The target is a bacterial (2,3-dihydroxybenzoyl)adenylate synthase, an enzyme of siderophore production, possibly represented here by just one domain. The binder is a nanobody, numbered sequentially rather than by an antibody scheme.

Target sequence: MINRGGEKISAEEVENLVYRLPQVSQVAAVAMPDPEPGERLCVYVVPQPDAAVTLDGIRASMDEAGVSRFKLPERLIVVDELPTTKVGKIDKKALRAALAAPHR

Starting nanobody: QVQLVESGGGLVQAGGTLKLSCAASGSLSSLNSLAWYRQAPGKQRELVASIFGEDVTNYADSVKGRFTISKDNAENTLYLRMNSLKPEDTAVYYCKAIEQTPSEYYNYWGQGTQVTVSS

Predicted starting complex, target first:
Amino acid sequence: MINRGGEKISAEEVENLVYRLPQVSQVAAVAMPDPEPGERLCVYVVPQPDAAVTLDGIRASMDEAGVSRFKLPERLIVVDELPTTKVGKIDKKALRAALAAPHR
Amino acid sequence: QVQLVESGGGLVQAGGTLKLSCAASGSLSSLNSLAWYRQAPGKQRELVASIFGEDVTNYADSVKGRFTISKDNAENTLYLRMNSLKPEDTAVYYCKAIEQTPSEYYNYWGQGTQVTVSS
């Protein structure tokens, strides 16, 4: 669960909605701390080959599906592949650590 | 617009080592993700290794433990060190970069460098 200004946002709910986009091959939703109250929602996406994925497109698709504005992702990071743990699950700890890096 | 130029390919015996370089025309630190892909004759282009953020790396299973991706932000260069090369590693190797804004993203590809591993 991602806590954003007292509202809980299911990472699985966000991932399922983003995954429905035909341009998306893999997705991971993570929270990043915001100095303001709450946490920002970030999605990492691996696009399908030759496909375009944008933050605006994701937000529009989720808005059309009836998702509340505060559940919409505020950041998109497009990568070539998502890191996995030793057991083969997406390594969200590594993804959150990458968001905390000092430059960006 | 970013330009990527690969170098360091060539002919090598099985078991050998090569180090590929990819020089970028812009700052590597401004790019979301950097990667090496390869394409063998008659096959689809495949991801070999990628790096994003400071040090989040990924490798194809076929190269794990043999290849190492790294970057040098001061030299604006991405590297792939390839150890214990096999004939199956024969391919054209491409450098790729992702540049992203909130509304768009761009894929930049190099022209490729040939790696040939003889048995």
């Amino acid at each position: 669960m991602i806590n954003r200004g007292g509202e809980k946002i299911s990472a699985e709910e966000v991932e399922n909605l983003v995954y429905r986009l035909p341009q998306v091959s893999q997705v991971a939703a993570v929270a990043m701390p915001d100095p303001e109250p709450g946490e920002r929602l970030c999605v990492y996406v691996v696009p399908q080959p030759d496909a375009a994925v944008t933050l605006d497109g994701i937000r529009a698709s989720m808005d059309e599906a009836g998702v509340s504005r505060f559940k919409l992702p505020e950041r998109l990071i497009v990568v070539d592949e998502l890191p996995t743990t030793k057991v083969g699950k997406i390594d969200k700890k590594a993804l959150r650590a990458a968001l905390a890096a000092p430059h960006r | 617009q970013v330009q990527l130029v690969e170098s360091g390919g060539g002919l090598v015996q099985a078991g050998g080592t090569l180090k590929l370089s990819c020089a970028a025309s812009g700052s590597l630190s401004s790019l979301n993700s950097l990667a090496w892909y390869r394409q063998a004759p008659g096959k689809q282009r495949e991801l070999v290794a990628s790096i994003f953020g400071e040090d989040v790396t990924n490798y194809a299973d076929s190269v794990k433990g043999r290849f190492t991706i790294s970057k040098d932000n001061a030299e604006n260069t991405l590297y792939l060190r390839m150890n214990s090369l096999k004939p199956e590693d024969t391919a054209v190797y491409y450098c790729k970069a992702i540049e992203q804004t909130p509304s768009e993203y761009y894929n930049y590809w190099g022209q490729g460098t040939q790696v040939t591993v003889s048995s």

The site centers on a target strand, Arg75 to Val79, and the loop after it, which carries Asp80, Glu81 and Pro83. Flanking them are Tyr44, the helix bearing Leu95 and Ala98, and the loop from Ala51 to Thr54. At the start, the nanobody's Ser33, Tyr37 and Lys96 form polar contacts with Asp80, while its CDR3 loop lies against the strand.

All structures and binding effects here are computed rather than measured, and could be mistaken. Each step mutates the running best, and its mutations carry forward only where stated.

## Step 1

The thing to know about Ser30→Gly/Asn58→Thr/Glu104→Gly is that it strengthens the predicted interaction. In CDR2, Asn58 hydrogen-bonds to the backbone of the target's Glu81. Thr58 gives up that bond but rests against both Glu81 and Pro83, whose ring may suit its methyl group. The glycines remove only glancing contacts. All three carry forward.

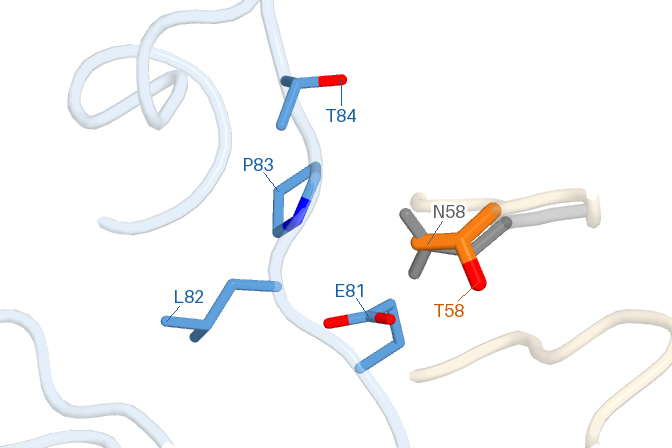
Asn58→Thr beside target Glu81 and Pro83, with the old side chain gray, the new one orange and the target blue. Here and below, any dashes link polar atoms that lie close in one sampled model; the description keeps to bonds found in a majority of the models.

## Step 2

When introduced, Leu28→Ile/Phe52→Leu/Ser103→Gly has little effect on predicted binding. In CDR2, the smaller Leu52 keeps the target's Tyr44, Val79 and Ala98 but loses Pro83 and Leu95, so this hydrophobic patch apparently does not require a ring. Neither Ile28 nor Gly103 makes steady contact.

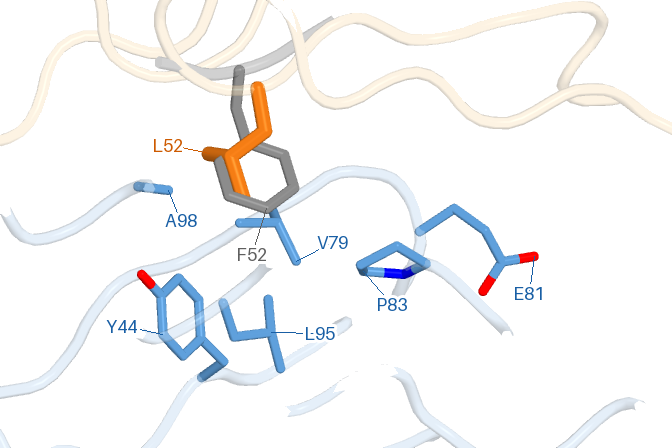
Phe52→Leu among target Tyr44, Val79, Pro83, Leu95 and Ala98.

## Step 3

The Ser33→Thr/Thr58→Tyr/Ile98→Leu/Tyr105→Gln variant, modelled with the target, is seemingly a much weaker binder. It finds no reliable placement. The original residues span the site, meeting the target's Asp80 (Ser33), Pro83 (Thr58) and Val78 (Ile98 and Tyr105), so blame is hard to assign.

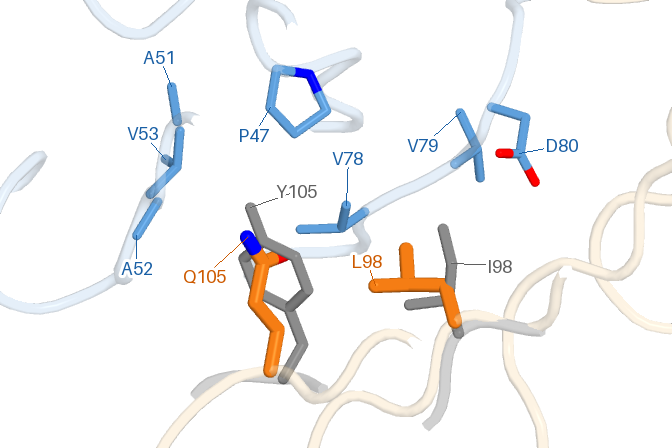
Tyr105→Gln and Ile98→Leu on the earlier pose, near target Val53, Val78 and Val79.

## Step 4

In this binder, Ala35→Lys/Val56→Gly/Tyr105→Asp sharply reduces predicted binding, and no dependable complex emerges. Lysine could complement the target's Asp80, but may not fit where CDR1's Ala35 sits against it. The other mutations remove hydrophobic cover from the target's Pro83, Val53 and Val78.

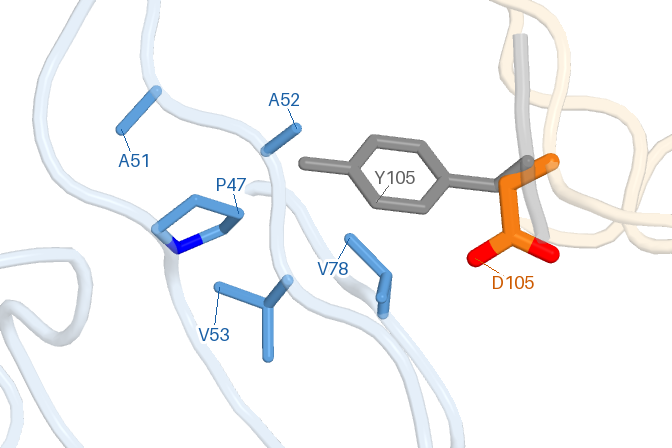
Tyr105→Asp on the earlier pose, near target Ala51, Val53 and Val78.

## Step 5

It seems that the Glu54→Gln/Thr58→Tyr/Ile98→Trp variant binds far less strongly than the running best in the model. Its placement is uncertain. Glu54 has no steady contact to lose, making the large rings likelier culprits, at Thr58 beside the target's Pro83 and at Ile98 against its strand.

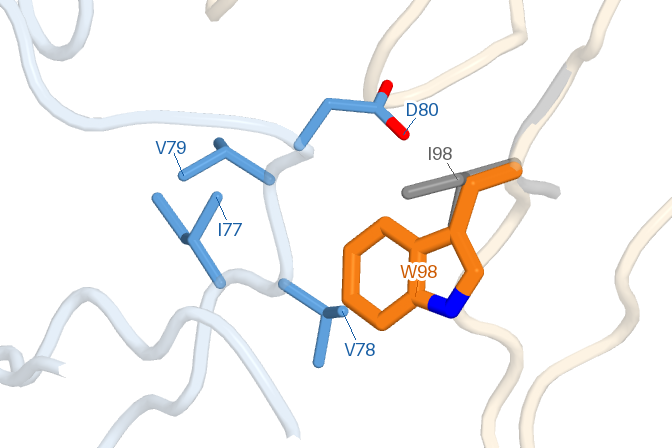
Ile98→Trp on the earlier pose, beside target Val78 and Val79.

## Step 6

The thing to know about Ala35→Asn/Thr57→Tyr/Tyr105→Phe is that it greatly weakens the predicted interaction. Asn35 gains a hydrogen bond to the target's Asp80, but the binder's Ser33 loses its own. In CDR3, Phe105 touches more of the target yet drops the bond to Ala51's backbone. Tyr57 makes no steady contact. Disturbed polar pairing may outweigh the added packing.

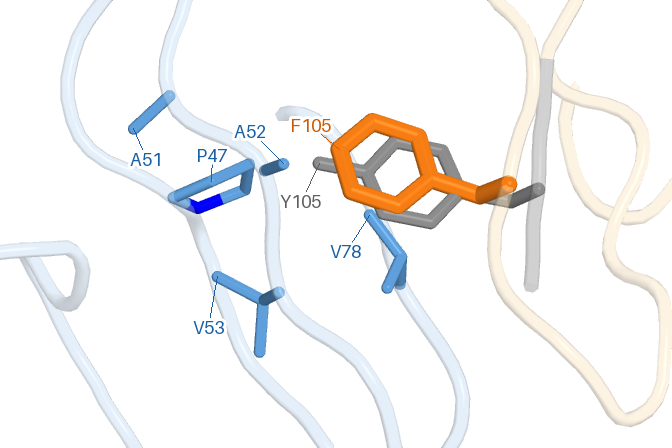
Tyr105→Phe among target Pro47, Ala51, Ala52, Val53 and Val78.

## Step 7

When introduced, Ala35→Tyr/Phe52→Leu/Ser103→Gly/Tyr105→Arg severely impairs predicted binding. The nanobody shifts: Tyr35 reaches the target's Val79 and Asp80, Ser33 loses its bond to Asp80, and Arg105 abandons Val53 and Val78 for Pro47. Leu52 and Gly103 are tolerated in step 2, so suspicion falls on the other two.

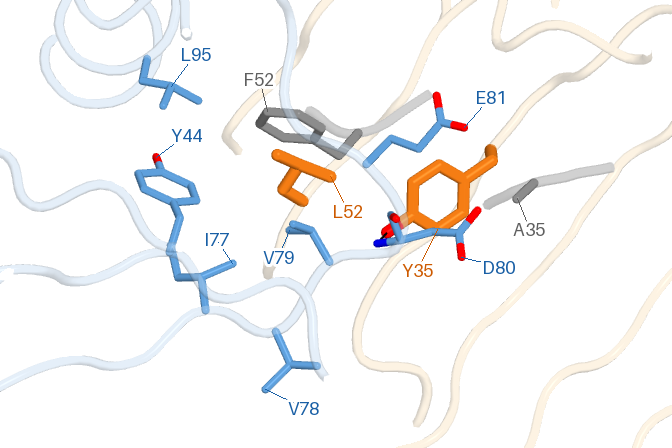
Phe52→Leu and Ala35→Tyr near target Tyr44, Val79 and Asp80.

## Step 8

The Asn32→Val/Ser33→Thr/Ile98→Leu variant is seemingly a far weaker binder when modelled. No convincing arrangement appears. Valine cannot reproduce the side-chain hydrogen bonding available to Asn32, which meets the backbone of the target's Val78. Thr33 and Leu98 recur from step 3, hinting that shape matters near Val79 and Asp80.

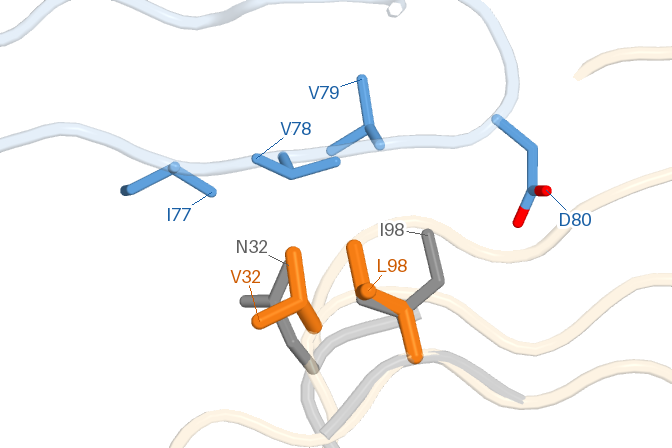
Ile98→Leu and Asn32→Val on the earlier pose, along target Ile77 to Asp80.

## Step 9

In this binder, Ser50→Tyr/Phe52→Tyr/Val56→Ala cuts predicted binding heavily, leaving the docking uncertain. Ser50 just brushes the target's Asp80 and Glu81, where a ring could clash. Tyr52 brings a hydroxyl to a largely hydrophobic patch, and Ala56 offers Pro83 less surface.

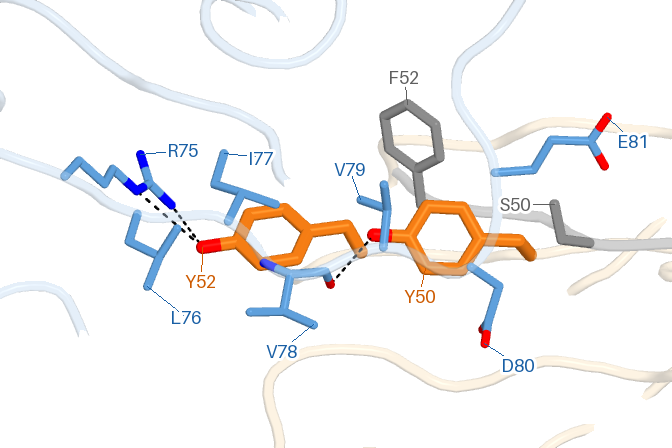
Phe52→Tyr and Ser50→Tyr with target Arg75 to Glu81.

## Step 10

It seems that the Ser29→Phe/Leu31→Phe/Thr58→Asn/Tyr105→Gln variant binds much less strongly than the running best, as computed. Neither CDR1 phenylalanine finds a steady partner, and Asn58 lets go of the target's Pro83. Gln105 bonds to Val53's backbone instead of Ala51's but no longer packs against Val53. Lost hydrophobic contact may contribute.

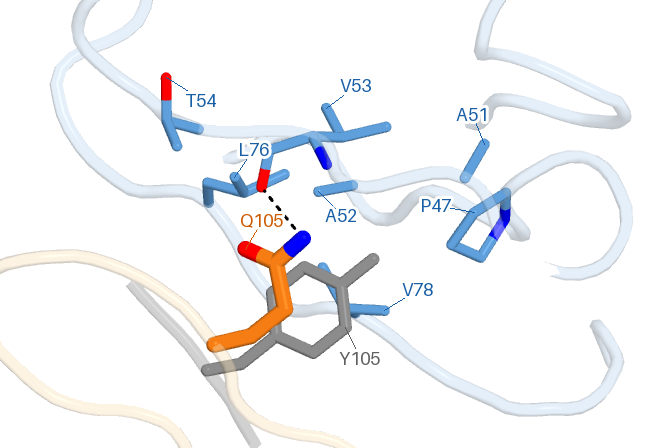
Tyr105→Gln near target Ala51, Val53 and Val78.

## Step 11

The thing to know about Ser29→Leu/Phe52→Leu/Gly53→Asn/Gln100→Phe is that it drastically weakens the predicted interaction. The model cannot settle on a complex. In CDR3, Gln100 hydrogen-bonds to the backbone of the target's Leu76 and Val78, which a phenyl ring cannot do. Replacing Gly53 might also strain CDR2.

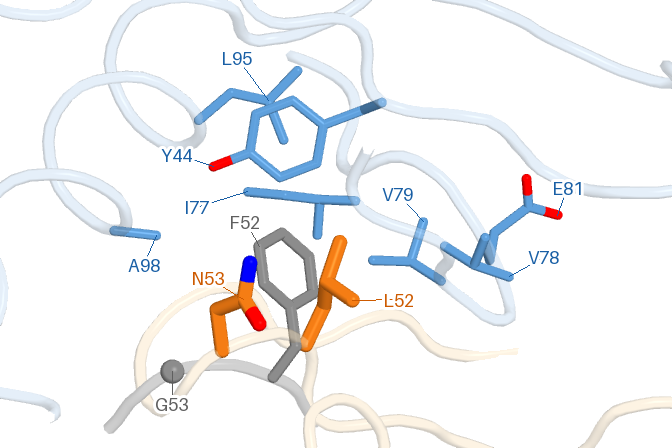
Phe52→Leu and Gly53→Asn on the earlier pose, near target Tyr44, Val79 and Ala98.

## Step 12

When introduced, Leu34→Phe/Ile98→Val/Tyr105→Ala leaves predicted binding about the same. Val98 and Ala105 both keep the target's Val78, though Val98 loses Val79 and Ala105 loses Ala51 and Val53. Phe34, like the leucine, only grazes Asp80. Tyr105's ring and hydroxyl thus appear dispensable here, which cautions against blaming earlier losses on their removal alone.

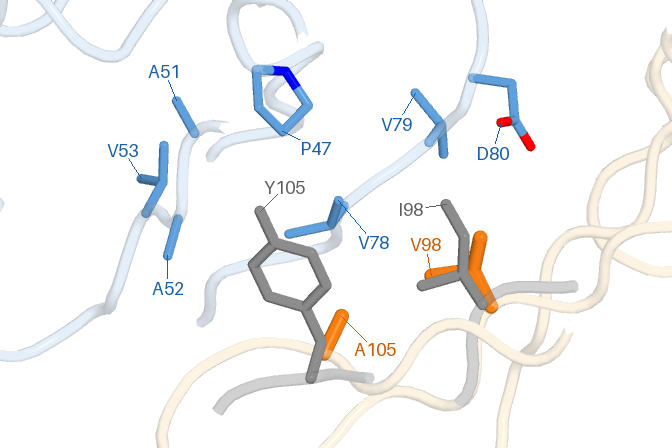
Tyr105→Ala and Ile98→Val near target Val53, Val78 and Val79.

## Step 13

The Ala35→Gly/Phe52→Leu/Glu99→Tyr variant, modelled with the target, is seemingly a stronger binder. Gly35 eases away from the target's Asp80, Leu52 keeps only Tyr44 and Val79, and Tyr99 makes no steady contact. Several backbone hydrogen bonds go, but the binder's Leu31 now reaches Ile77 and Ala98, and its Ser33 meets Val79. Smaller side chains may let CDR1 settle closer. All three carry forward.

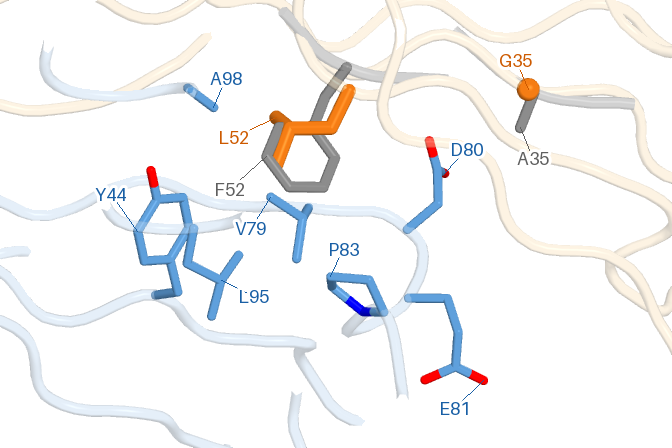
Phe52→Leu and Ala35→Gly near target Tyr44, Val79 and Asp80.

## Step 14

In this binder, Leu34→Val/Ser50→Asp/Thr58→Ser/Tyr105→Phe greatly reduces predicted binding, with no trustworthy placement. Ser50 now lies against the target's Asp80, so an aspartate there could repel it. Ser58 also lacks the methyl group that threonine offers Pro83.

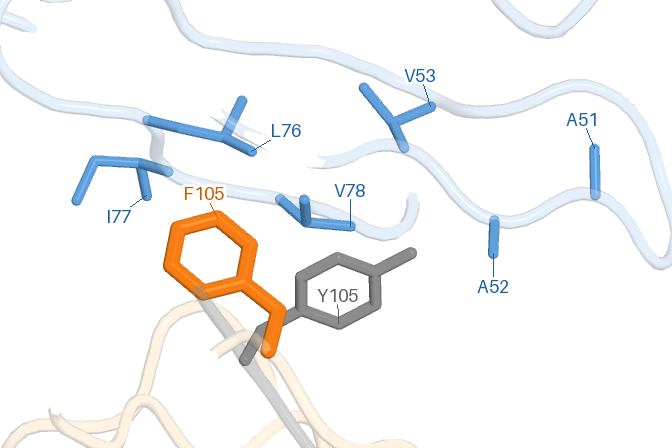
Tyr105→Phe on the earlier pose, near target Ala51, Val53 and Val78.

## Step 15

It seems that the Leu34→Phe/Asp55→Ser/Pro102→Glu/Ser103→Gly variant binds more strongly than the running best in the model. Gly103 forms a backbone-to-backbone hydrogen bond with the target's Leu55, and the binder's Tyr105 regains its bond to Ala51. Gly103 makes no such bond in steps 2 and 7, so removing the neighboring proline may help CDR3 adjust. Phe34 still grazes Asp80, while Ser55 and Glu102 have no steady partners. All four carry forward.

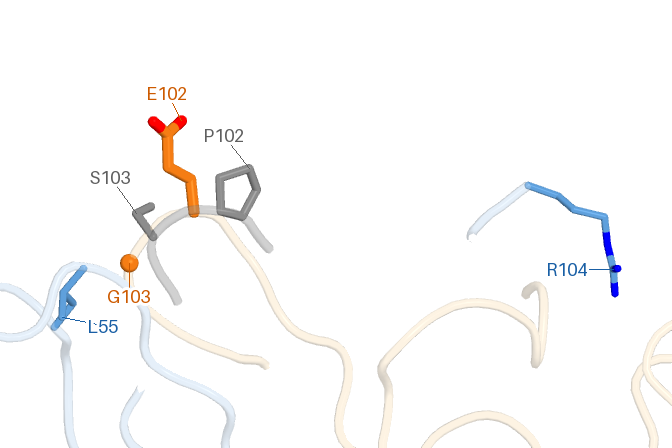
Ser103→Gly and Pro102→Glu with target Leu55 and Arg104.

## Step 16

The thing to know about Leu31→Ile/Ser33→Arg/Gly104→Ser is that it weakens the predicted interaction. Ile31 loses leucine's hold on the target's Ile77, Ala98 and Leu99. Arg33, despite its positive charge, leaves Asp80 and bonds to the backbone of Val78 and Arg104. The binder's Gly103 also loses its bond to Leu55, perhaps because Ser104 stiffens the loop.

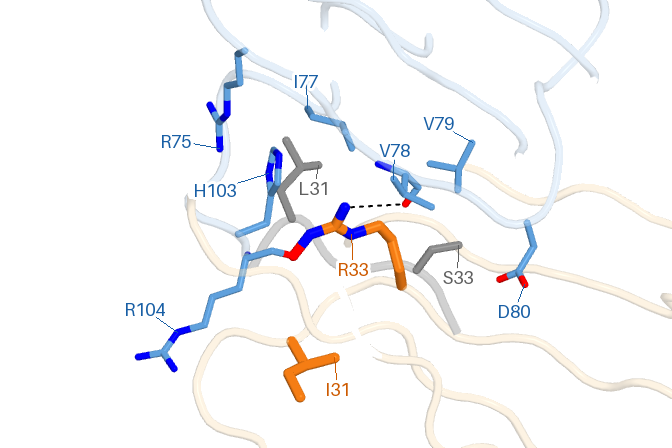
Ser33→Arg and Leu31→Ile near target Ile77, Val78, Asp80 and Arg104.

## Step 17

When introduced, Gly30→Ser/Ser33→Gly/Ile98→Leu badly impairs predicted binding, and the complex becomes uncertain. Position 30 is peripheral, but Gly33 removes the hydroxyl serving the target's Asp80, and Leu98 reshapes the contact with Val78 to Asp80. Leu98 again accompanies a Ser33 mutation, so their effects cannot be separated.

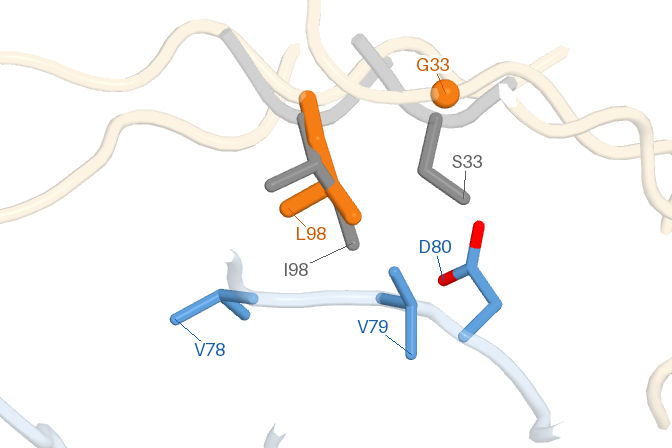
Ile98→Leu and Ser33→Gly on the earlier pose, beside target Val78, Val79 and Asp80.

## Step 18

The Leu31→Tyr/Gly35→Ala/Val56→Leu/Tyr105→Trp variant is seemingly a weaker binder when modelled. Tyr31 trades the target's Ala98 for Arg75 and a bond to Leu99's backbone, Leu56 adds Leu95, and Trp105 gains Pro47 but loses Ala51. As Ala35 returns against Asp80, the binder's Ser50 loses contact there and Ser33 loses its bond to that residue's backbone. Crowding is plausible, though the contacts do not settle it.

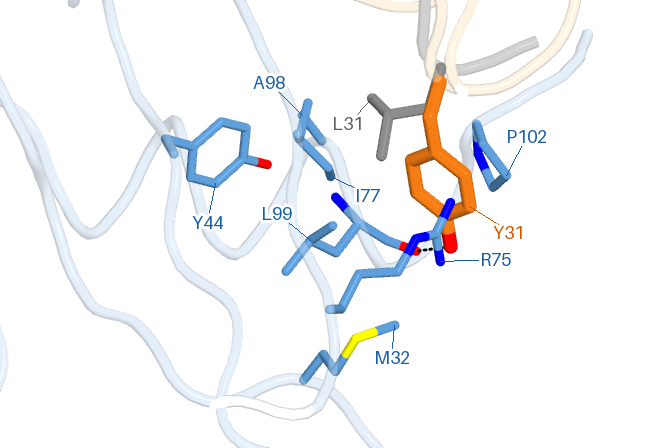
Leu31→Tyr near target Arg75, Ile77, Ala98 and Leu99.

## Step 19

In this binder, Ser33→Ile/Gly35→Arg/Leu52→Phe reduces predicted binding steeply, and no reliable pose remains. Ile33 has no hydroxyl for the target's Asp80, and Arg35 probably overfills the space beside it. Phe52, at Tyr44 and Val79, is tolerated in earlier designs and so is less suspect.

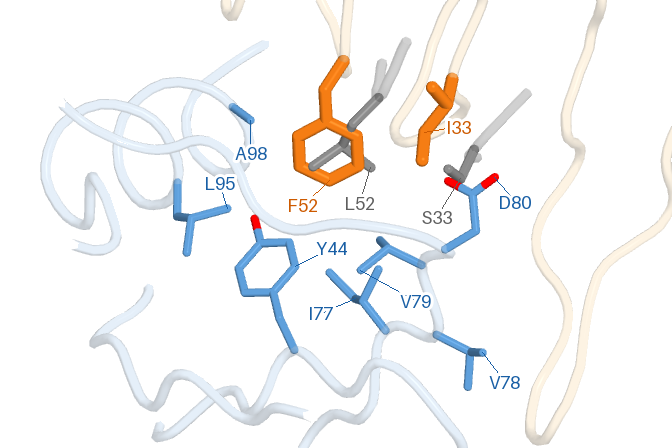
Leu52→Phe and Ser33→Ile on the earlier pose, near target Tyr44, Val79 and Asp80.

## The resulting design

The overall best is the step 15 design, which includes the mutations from steps 1 and 13. It has a confidently modelled interface and is predicted to bind far better than the starting nanobody.

Final sequence: QVQLVESGGGLVQAGGTLKLSCAASGSLSGLNSFGWYRQAPGKQRELVASILGESVTTYADSVKGRFTISKDNAENTLYLRMNSLKPEDTAVYYCKAIYQTEGGYYNYWGQGTQVTVSS

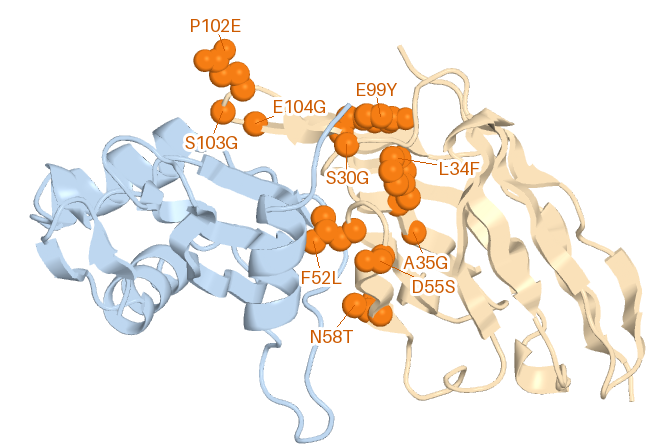
The whole final complex, with the target pale blue, the binder pale orange and the mutated side chains as orange spheres.

## What this target wants

No mutation is tested alone, so these preferences are inferences. Above all, the predictions favor a snug polar setting for the target's Asp80: hydrogen bonds from the binder's Ser33 and Tyr37, a salt bridge from Lys96, and small residues at 35 and 50.

Around that center, they favor moderate hydrophobic side chains. The binder's Leu31 covers the target's Ile77, Ala98 and Leu99, Leu52 meets Tyr44 and Val79, and Val56 and Thr58 flank Pro83. Position 98 suits a β-branched isoleucine or valine against Val78.

In CDR3, they favor hydrogen bonds to the target's backbone: Gln100 to Val78, Gly103 to Leu55, and Tyr105 to Ala51 and Val53, although alanine is tolerated at 105.

The predictions argue against replacing Ser33, enlarging positions 35 or 50, placing an acid beside Asp80, and putting large rings at 58 or 98. Even a positive charge at 33 or 35 appears only in variants that fare worse, so fit seems to matter more here than added bulk or charge.